The target is a SiaC family regulatory phosphoprotein domain-containing protein from Bacteroidota.

Target sequence: MDNLLIEGTINTPKIDFNATTNLLKIWGRSIPEHPINFYKPIENWLDTYITTSPEEITLEIYLDYLNTHSTECMYILLKKLANYQSTLSKNVKVVWLYDEDDEDMESMGEDISDIVKLPIELKTL

Starting binder: NPEEPLEGESPQQTAYRIIREAEPAPEEDVEEAVGSVDRSKMSSAIAYQLAVAQKLRKLGYSIEQTGLAILRRFGTFPLLAYLELRDEAENQ

A model of the two together, with the target as the first chain:
Amino acid sequence: MDNLLIEGTINTPKIDFNATTNLLKIWGRSIPEHPINFYKPIENWLDTYITTSPEEITLEIYLDYLNTHSTECMYILLKKLANYQSTLSKNVKVVWLYDEDDEDMESMGEDISDIVKLPIELKTL
Amino acid sequence: NPEEPLEGESPQQTAYRIIREAEPAPEEDVEEAVGSVDRSKMSSAIAYQLAVAQKLRKLGYSIEQTGLAILRRFGTFPLLAYLELRDEAENQ
Repeated sequence: MDNLLIEGTINTPKIDFNATTNLLKIWGRSIPEHPINFYKPIENWLDTYITTSPEEITLEIYLDYLNTHSTECMYILLKKLANYQSTLSKNVKVVWLYDEDDEDMESMGEDISDIVKLPIELKTL
Repeated sequence: NPEEPLEGESPQQTAYRIIREAEPAPEEDVEEAVGSVDRSKMSSAIAYQLAVAQKLRKLGYSIEQTGLAILRRFGTFPLLAYLELRDEAENQ
């Protein structure tokens, strides 16, 4: 299947999902003007990617700002991975990256980790 | 559908709008749920609040009734907890 590459903007993160390496990256800032339209192709790509039954998935997330629409979208993506890992016993690793002085993003990573039941590595840049 | 966002409404605003119109779970049931969850085994306030909410859901209270009770008892009802309760209802 094809890789997904969406270039970042000042309001939307760069998306670099590589189905060959199983390395998925989300990097930047998420305040899209049309959050459903921005995240829909990402959700669709992930749904298709999971059907290929990858043995390992690594998702790296760095966001310096995340609005509540994007929080819901991030929850949906991570929940799909949690369900994939638990039902098919696959190796899913999530790395939540945040700036050292960004207490809000650190707390968001902790909260998501507690809610979604995925092993999430919290790591400063 | 009252769970659908109104124009310009964020998911957090939708959650608060929906729960504030509900009749909350009775205080007696809320305090019993609070006492039944071992807080020392919870890694965060949000995990604890979700566990309490899940107890109320098992007693038969709607997500809206549960959410308002949590908001009144803890002063906040986190979006992530709402999303998890909604996901559980859709898949169970």

Every structure and binding outcome here comes from computation, with no experimental measurement behind it.

## Variant 1: L83Y

Binder L83, in helix 5, rests against target E72 and Y75, and its backbone hydrogen-bonds to Y75. Swapping it for tyrosine brings a large predicted loss against the starting design, which remains the current lead. The variant cannot be placed reliably on the target, so its contacts are unknown. The rigid ring may fit poorly where leucine sits.

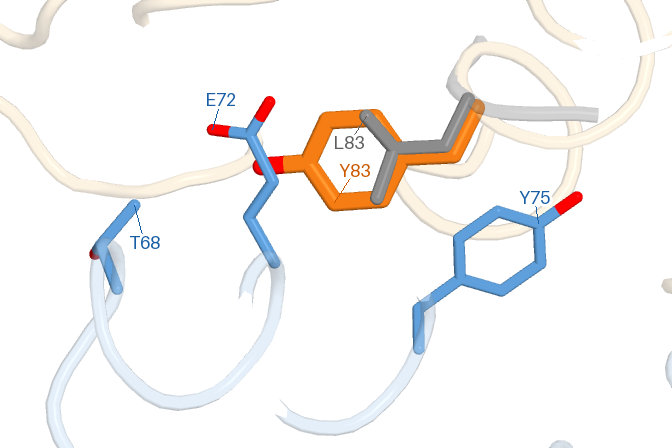
L83Y with target T68, E72 and Y75, showing the old side chain in gray, the new one in orange and target residues in blue. These views use one predicted model apiece and draw its polar contacts as dashes; only those that persist from model to model count as bonds in the text.

## Variant 2: S44D

S44 lies in a binder loop and hydrogen-bonds to target D114. The predicted loss with aspartate is large, and no dependable complex emerges. Serine can donate a hydrogen bond to a carboxylate, whereas a second carboxylate probably repels it.

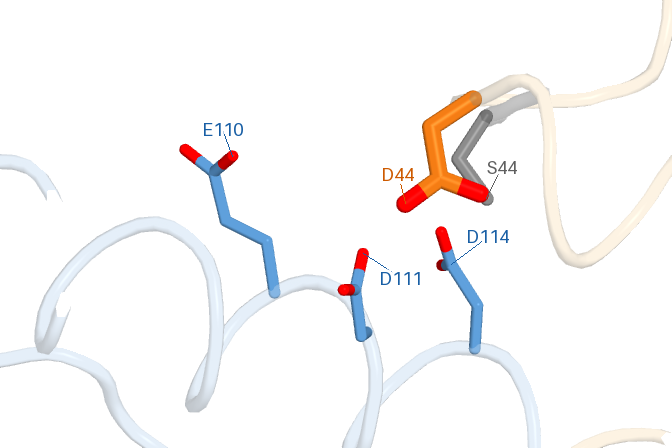
S44D beside target E110, D111 and D114.

## Variant 3: P11R+I46R

Binder P11, in helix 1, sits against target T68, H69 and E72, while I46, in helix 3, meets target D111 and I115. Two arginines here give a large predicted loss. The binding mode becomes uncertain, perhaps because a long, charged side chain disrupts packing, though neither swap is tested alone.

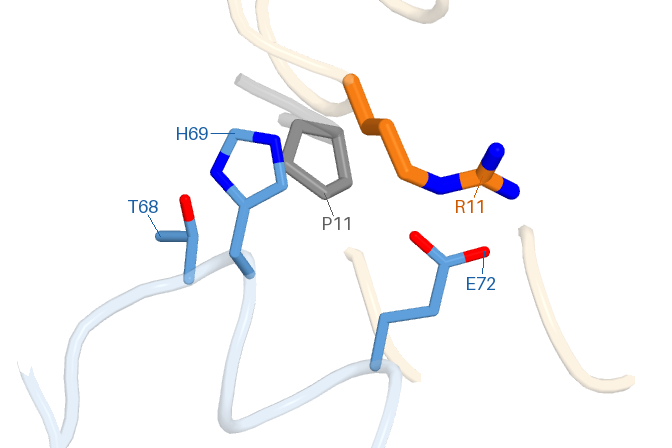
P11R laid onto the earlier design's pose, with target T68, H69 and E72.

## Variant 4: T14Q+R86K

In the binder, T14 of helix 1 has no lasting target contact, and R86 of helix 5 forms a salt bridge with target E72. Predicted binding is essentially unchanged, and neither swap is kept. Neither new residue holds on to the target, while binder A47 picks up target D114. The salt bridge seems dispensable, unless that new contact compensates.

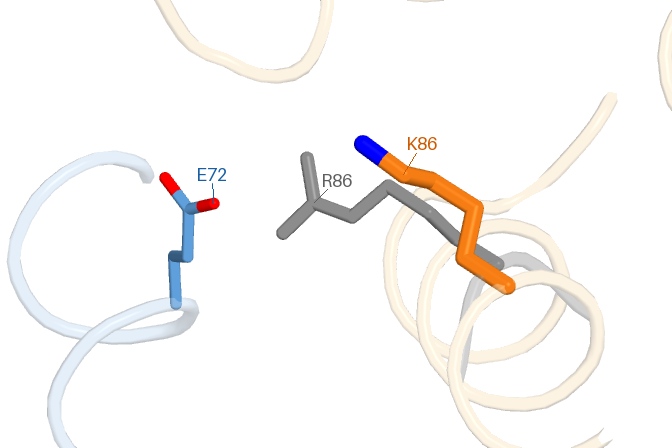
R86K with target E72.

## Variant 5: P11G+L56F

Glycine replaces the proline facing target T68, H69 and E72, and phenylalanine replaces a helix 3 leucine that has no regular target partner. The result is a predicted loss. Binder G11 only grazes those residues, and F56 stays out of contact. Losing proline's packing and rigidity is the likelier cause, though L56F could contribute.

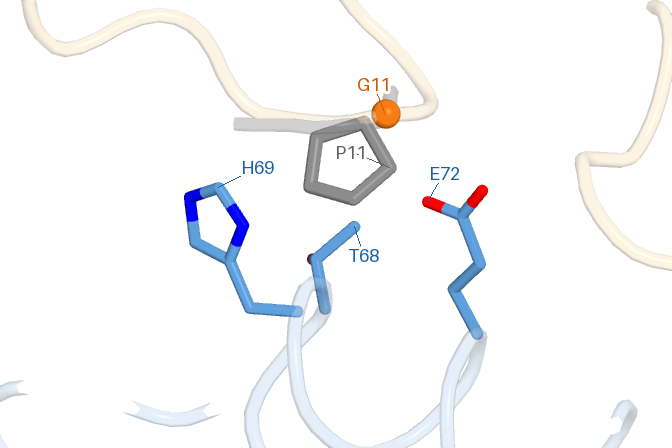
P11G facing target T68, H69 and E72.

## Variant 6: S43P+D87Y

Binder loop residue S43 hydrogen-bonds to target D114, and D87, in helix 5, leans on target K79. This pair yields a predicted gain and becomes the current lead.

P43 now packs against D114, while Y87 keeps K79 and adds a hydrogen bond to target N83. Binder L83 loses its backbone bond to target Y75, and binder E84 loses touch with target I115. Proline may steady the loop, and tyrosine offers more surface to the lysine's hydrocarbon stem, but their contributions cannot be separated.

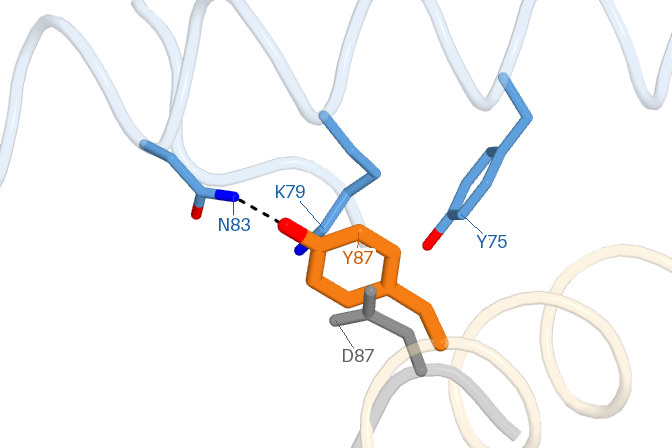
D87Y among target Y75, K79 and N83.

## Variant 7: E9V+L80E

E9, in a binder loop, just brushes target H69, whereas L80, in helix 5, nestles among target Y75, D111, I112 and I115. A large predicted loss follows, leaving no trustworthy bound structure. The probable cause is burying a negative charge in a mostly hydrophobic patch beside D111, although E9V is not ruled out.

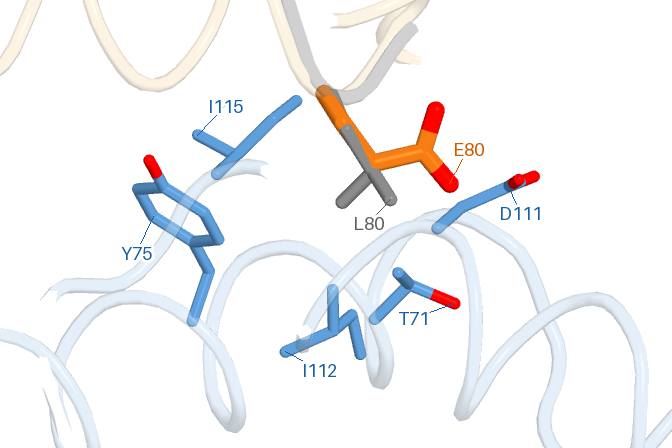
L80E with target T71, Y75, D111, I112 and I115.

## Variant 8: L83H+Y87W

On binder helix 5, L83 contacts target E72 and Y75, and Y87 contacts target K79 and N83. Together the swaps produce a predicted loss. H83 keeps leucine's partners, and W87 lies against target K79 and K80 without the N83 hydrogen bond. Polar histidine may fill the leucine site less well, but this variant cannot assign the blame.

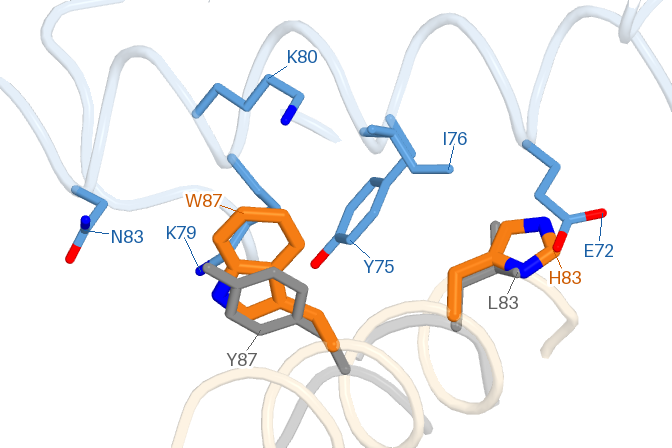
L83H+Y87W with target E72, Y75, I76, K79, K80 and N83.

## Variant 9: P43Y+Y87H

Binder P43 touches target D114, while Y87 rests on target K79 and bonds to target N83. Replacing both registers as a predicted loss.

Y43 and H87 still reach D114 and K79, but the N83 bond and binder R86's salt bridge disappear. Binder A47, L83 and E84 gain contacts with target D114, Y75 and I115, respectively. A smaller ring at 87 or a looser loop may outweigh those additions.

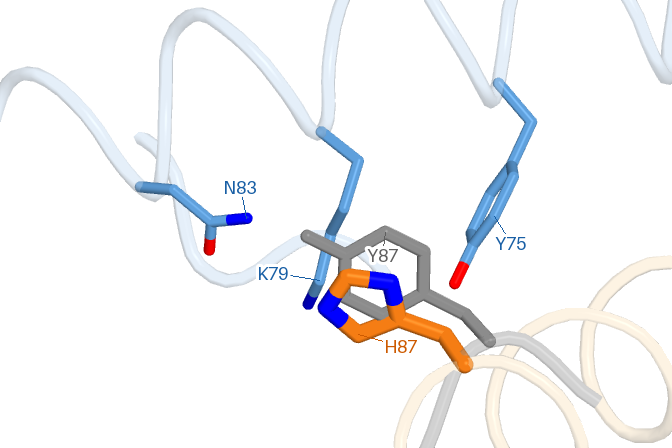
Y87H near target Y75, K79 and N83.

## Variant 10: S10D

Binder loop residue S10 makes only glancing contact with target T68 and H69. Aspartate delivers a predicted gain and joins the current lead. D10 settles against T68, binder E84 regains target I115, and binder R86 loses its salt bridge. Closer packing at this edge plausibly helps, and an acid may suit the neighboring histidine.

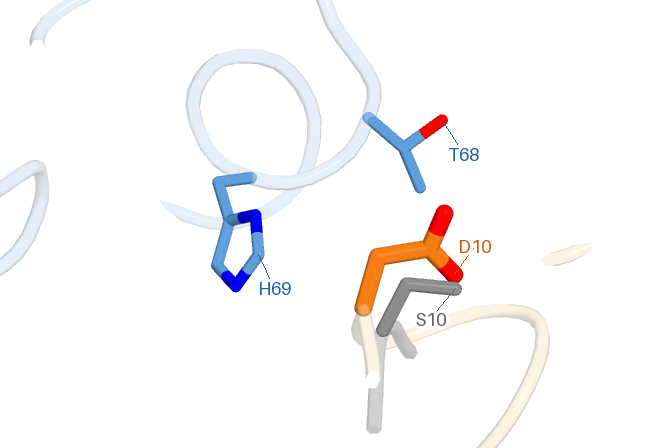
S10D next to target T68 and H69.

## Variant 11: E64G

E64, in binder helix 4, has no sustained contact with the target. With glycine there is a predicted gain, and the swap is carried forward. G64 makes no steady contact either. Elsewhere, binder R86 recovers its bridge to target E72, and target Y75 trades contact with binder L80 for Y87. The effect appears indirect, and the contacts do not clearly explain it.

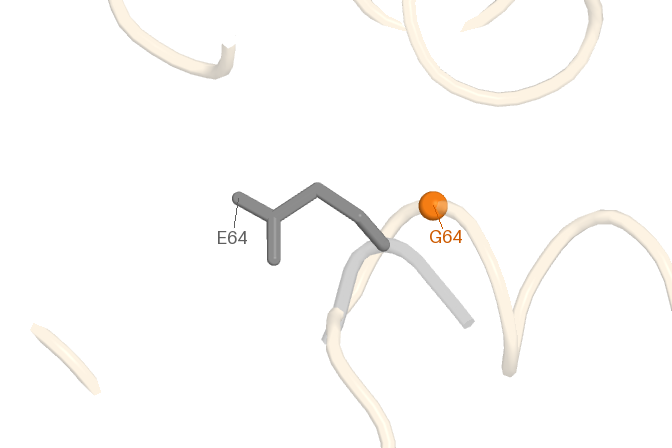
E64G, with no target residue close enough to draw.

## Variant 12: Q12N+Y87W

Q12, in binder helix 1, skims target T68, and binder Y87 lies against target Y75 and K79 while bonding to N83. The outcome is a predicted gain, so both swaps enter the current lead.

N12 now rests on T68, and W87 spreads across target I76, K79 and K80, giving up the hydrogen bond. Binder L80 and E84 add packing against target Y75, binder L83 reaches target T71, and E84 leaves target I115. The broad indole may suit the isoleucine and lysine stems. Since Y87W also appears in variant 8, suspicion there shifts toward L83H, though tryptophan's own effect is never isolated.

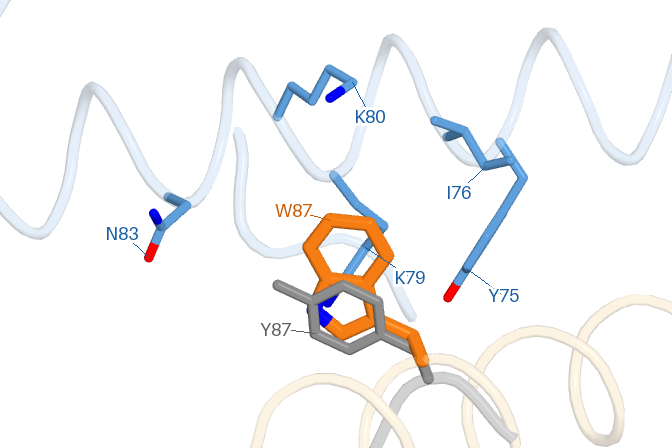
Y87W with target Y75, I76, K79, K80 and N83.

## Variant 13: P11N+L83Y

Binder P11 covers target T68, H69 and E72, and binder L83 meets target T71, E72 and Y75. This combination suffers a large predicted loss.

N11 hydrogen-bonds to E72 but leaves T68 and H69, while Y83 gains a backbone bond to Y75 and drops T71. Binder D10 exchanges T68 for a hydrogen bond to H69, binder L79 loses T71, and binder E84 shifts its packing from Y75 to target I115. The new hydrogen bonds apparently cannot replace the packing around T68 and T71. Variant 1 suggests L83Y alone could account for the loss.

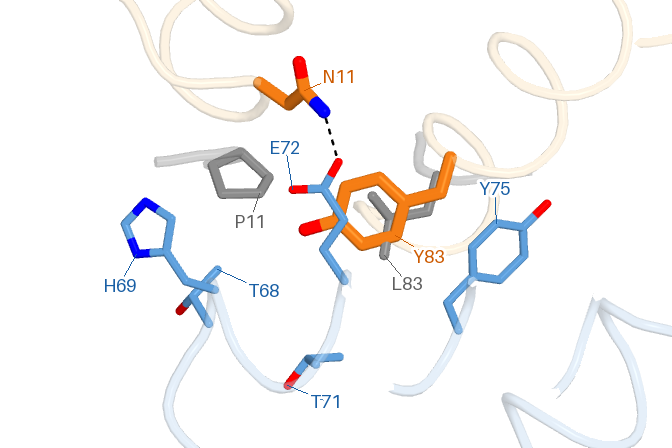
P11N+L83Y with target T68, H69, T71, E72 and Y75.

## Variant 14: I46V

Binder I46 spans target D111 and I115. Shortening it to valine leaves the prediction about level, and the current lead keeps isoleucine. V46 holds I115 but no longer reaches D111, which suggests that this D111 contact contributes little.

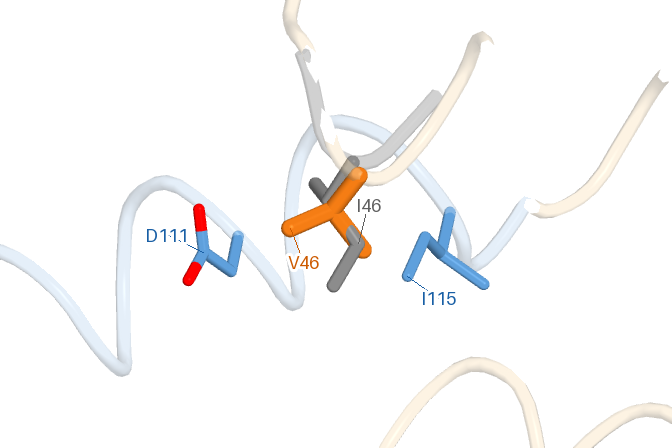
I46V beside target D111 and I115.

## Variant 15: I46K

Lysine replaces the same isoleucine, which touches target D111 and I115. There is no appreciable predicted gain or loss, so the current lead stands. Binder K46 gives up I115 but lies against D111 and forms a salt bridge with it, apparently an even trade. This tolerance of positive charge hints that P11R is the more damaging swap in variant 3.

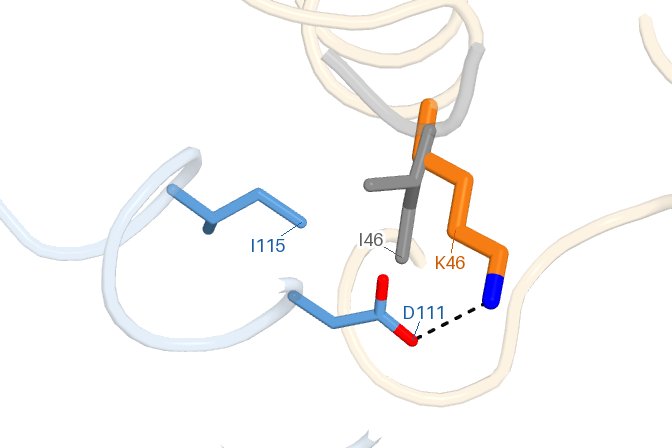
I46K beside target D111 and I115.

## Variant 16: E84L

E84, in binder helix 5, presses against target Y75, hydrogen-bonds to it, and forms a salt bridge with target K79. Leucine causes a large predicted loss and is not kept. No reliable binding arrangement remains, probably because a hydrocarbon side chain can supply neither polar interaction.

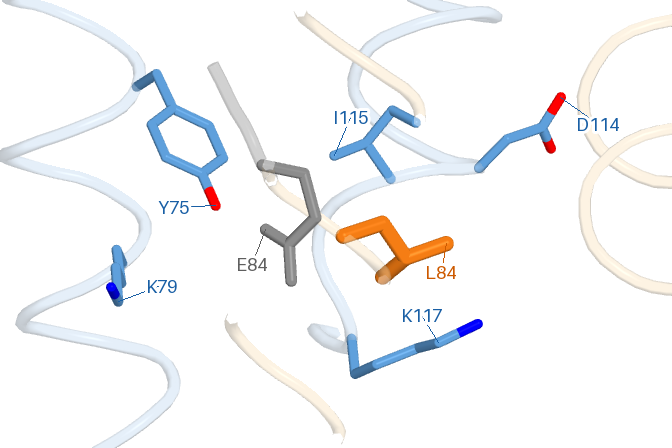
E84L with target Y75, K79, D114, I115 and K117.

## What the predictions favor

The best design overall is variant 12, carrying S10D+Q12N+S43P+E64G+D87W, a large predicted gain over the start.

Its sequence: NPEEPLEGEDPNQTAYRIIREAEPAPEEDVEEAVGSVDRSKMPSAIAYQLAVAQKLRKLGYSIGQTGLAILRRFGTFPLLAYLELRWEAENQ

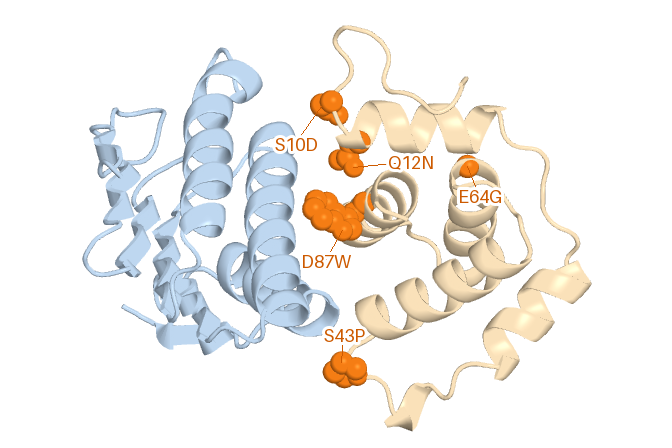
The whole final complex, with the target in pale blue, the binder in pale orange and side chains that differ from the start as orange spheres.

The predictions favor a leucine-rich core. Binder L79, L80 and L83 on helix 5, helped by L50 on helix 3, cover the target surface around T71, Y75, I112 and I115. Beside them, binder position 84 favors glutamate to pair with target Y75 and K79, and position 87 suits a large aromatic ring over K79.

At one edge, the preferred binder residues are D10, P11 and N12, clustered on target T68. At the other, the small hydrogen-bond donor S44 and its neighbor P43 meet target D114. Binder position 46 accepts isoleucine, valine or lysine, and the R86 salt bridge appears optional.

The clearest things to avoid in the binder, each predicted from a single swap, are aspartate at 44, tyrosine at 83 and leucine at 84. Paired swaps also argue, less directly, against replacing P11, putting an acid at 80, or using histidine at 83 or 87.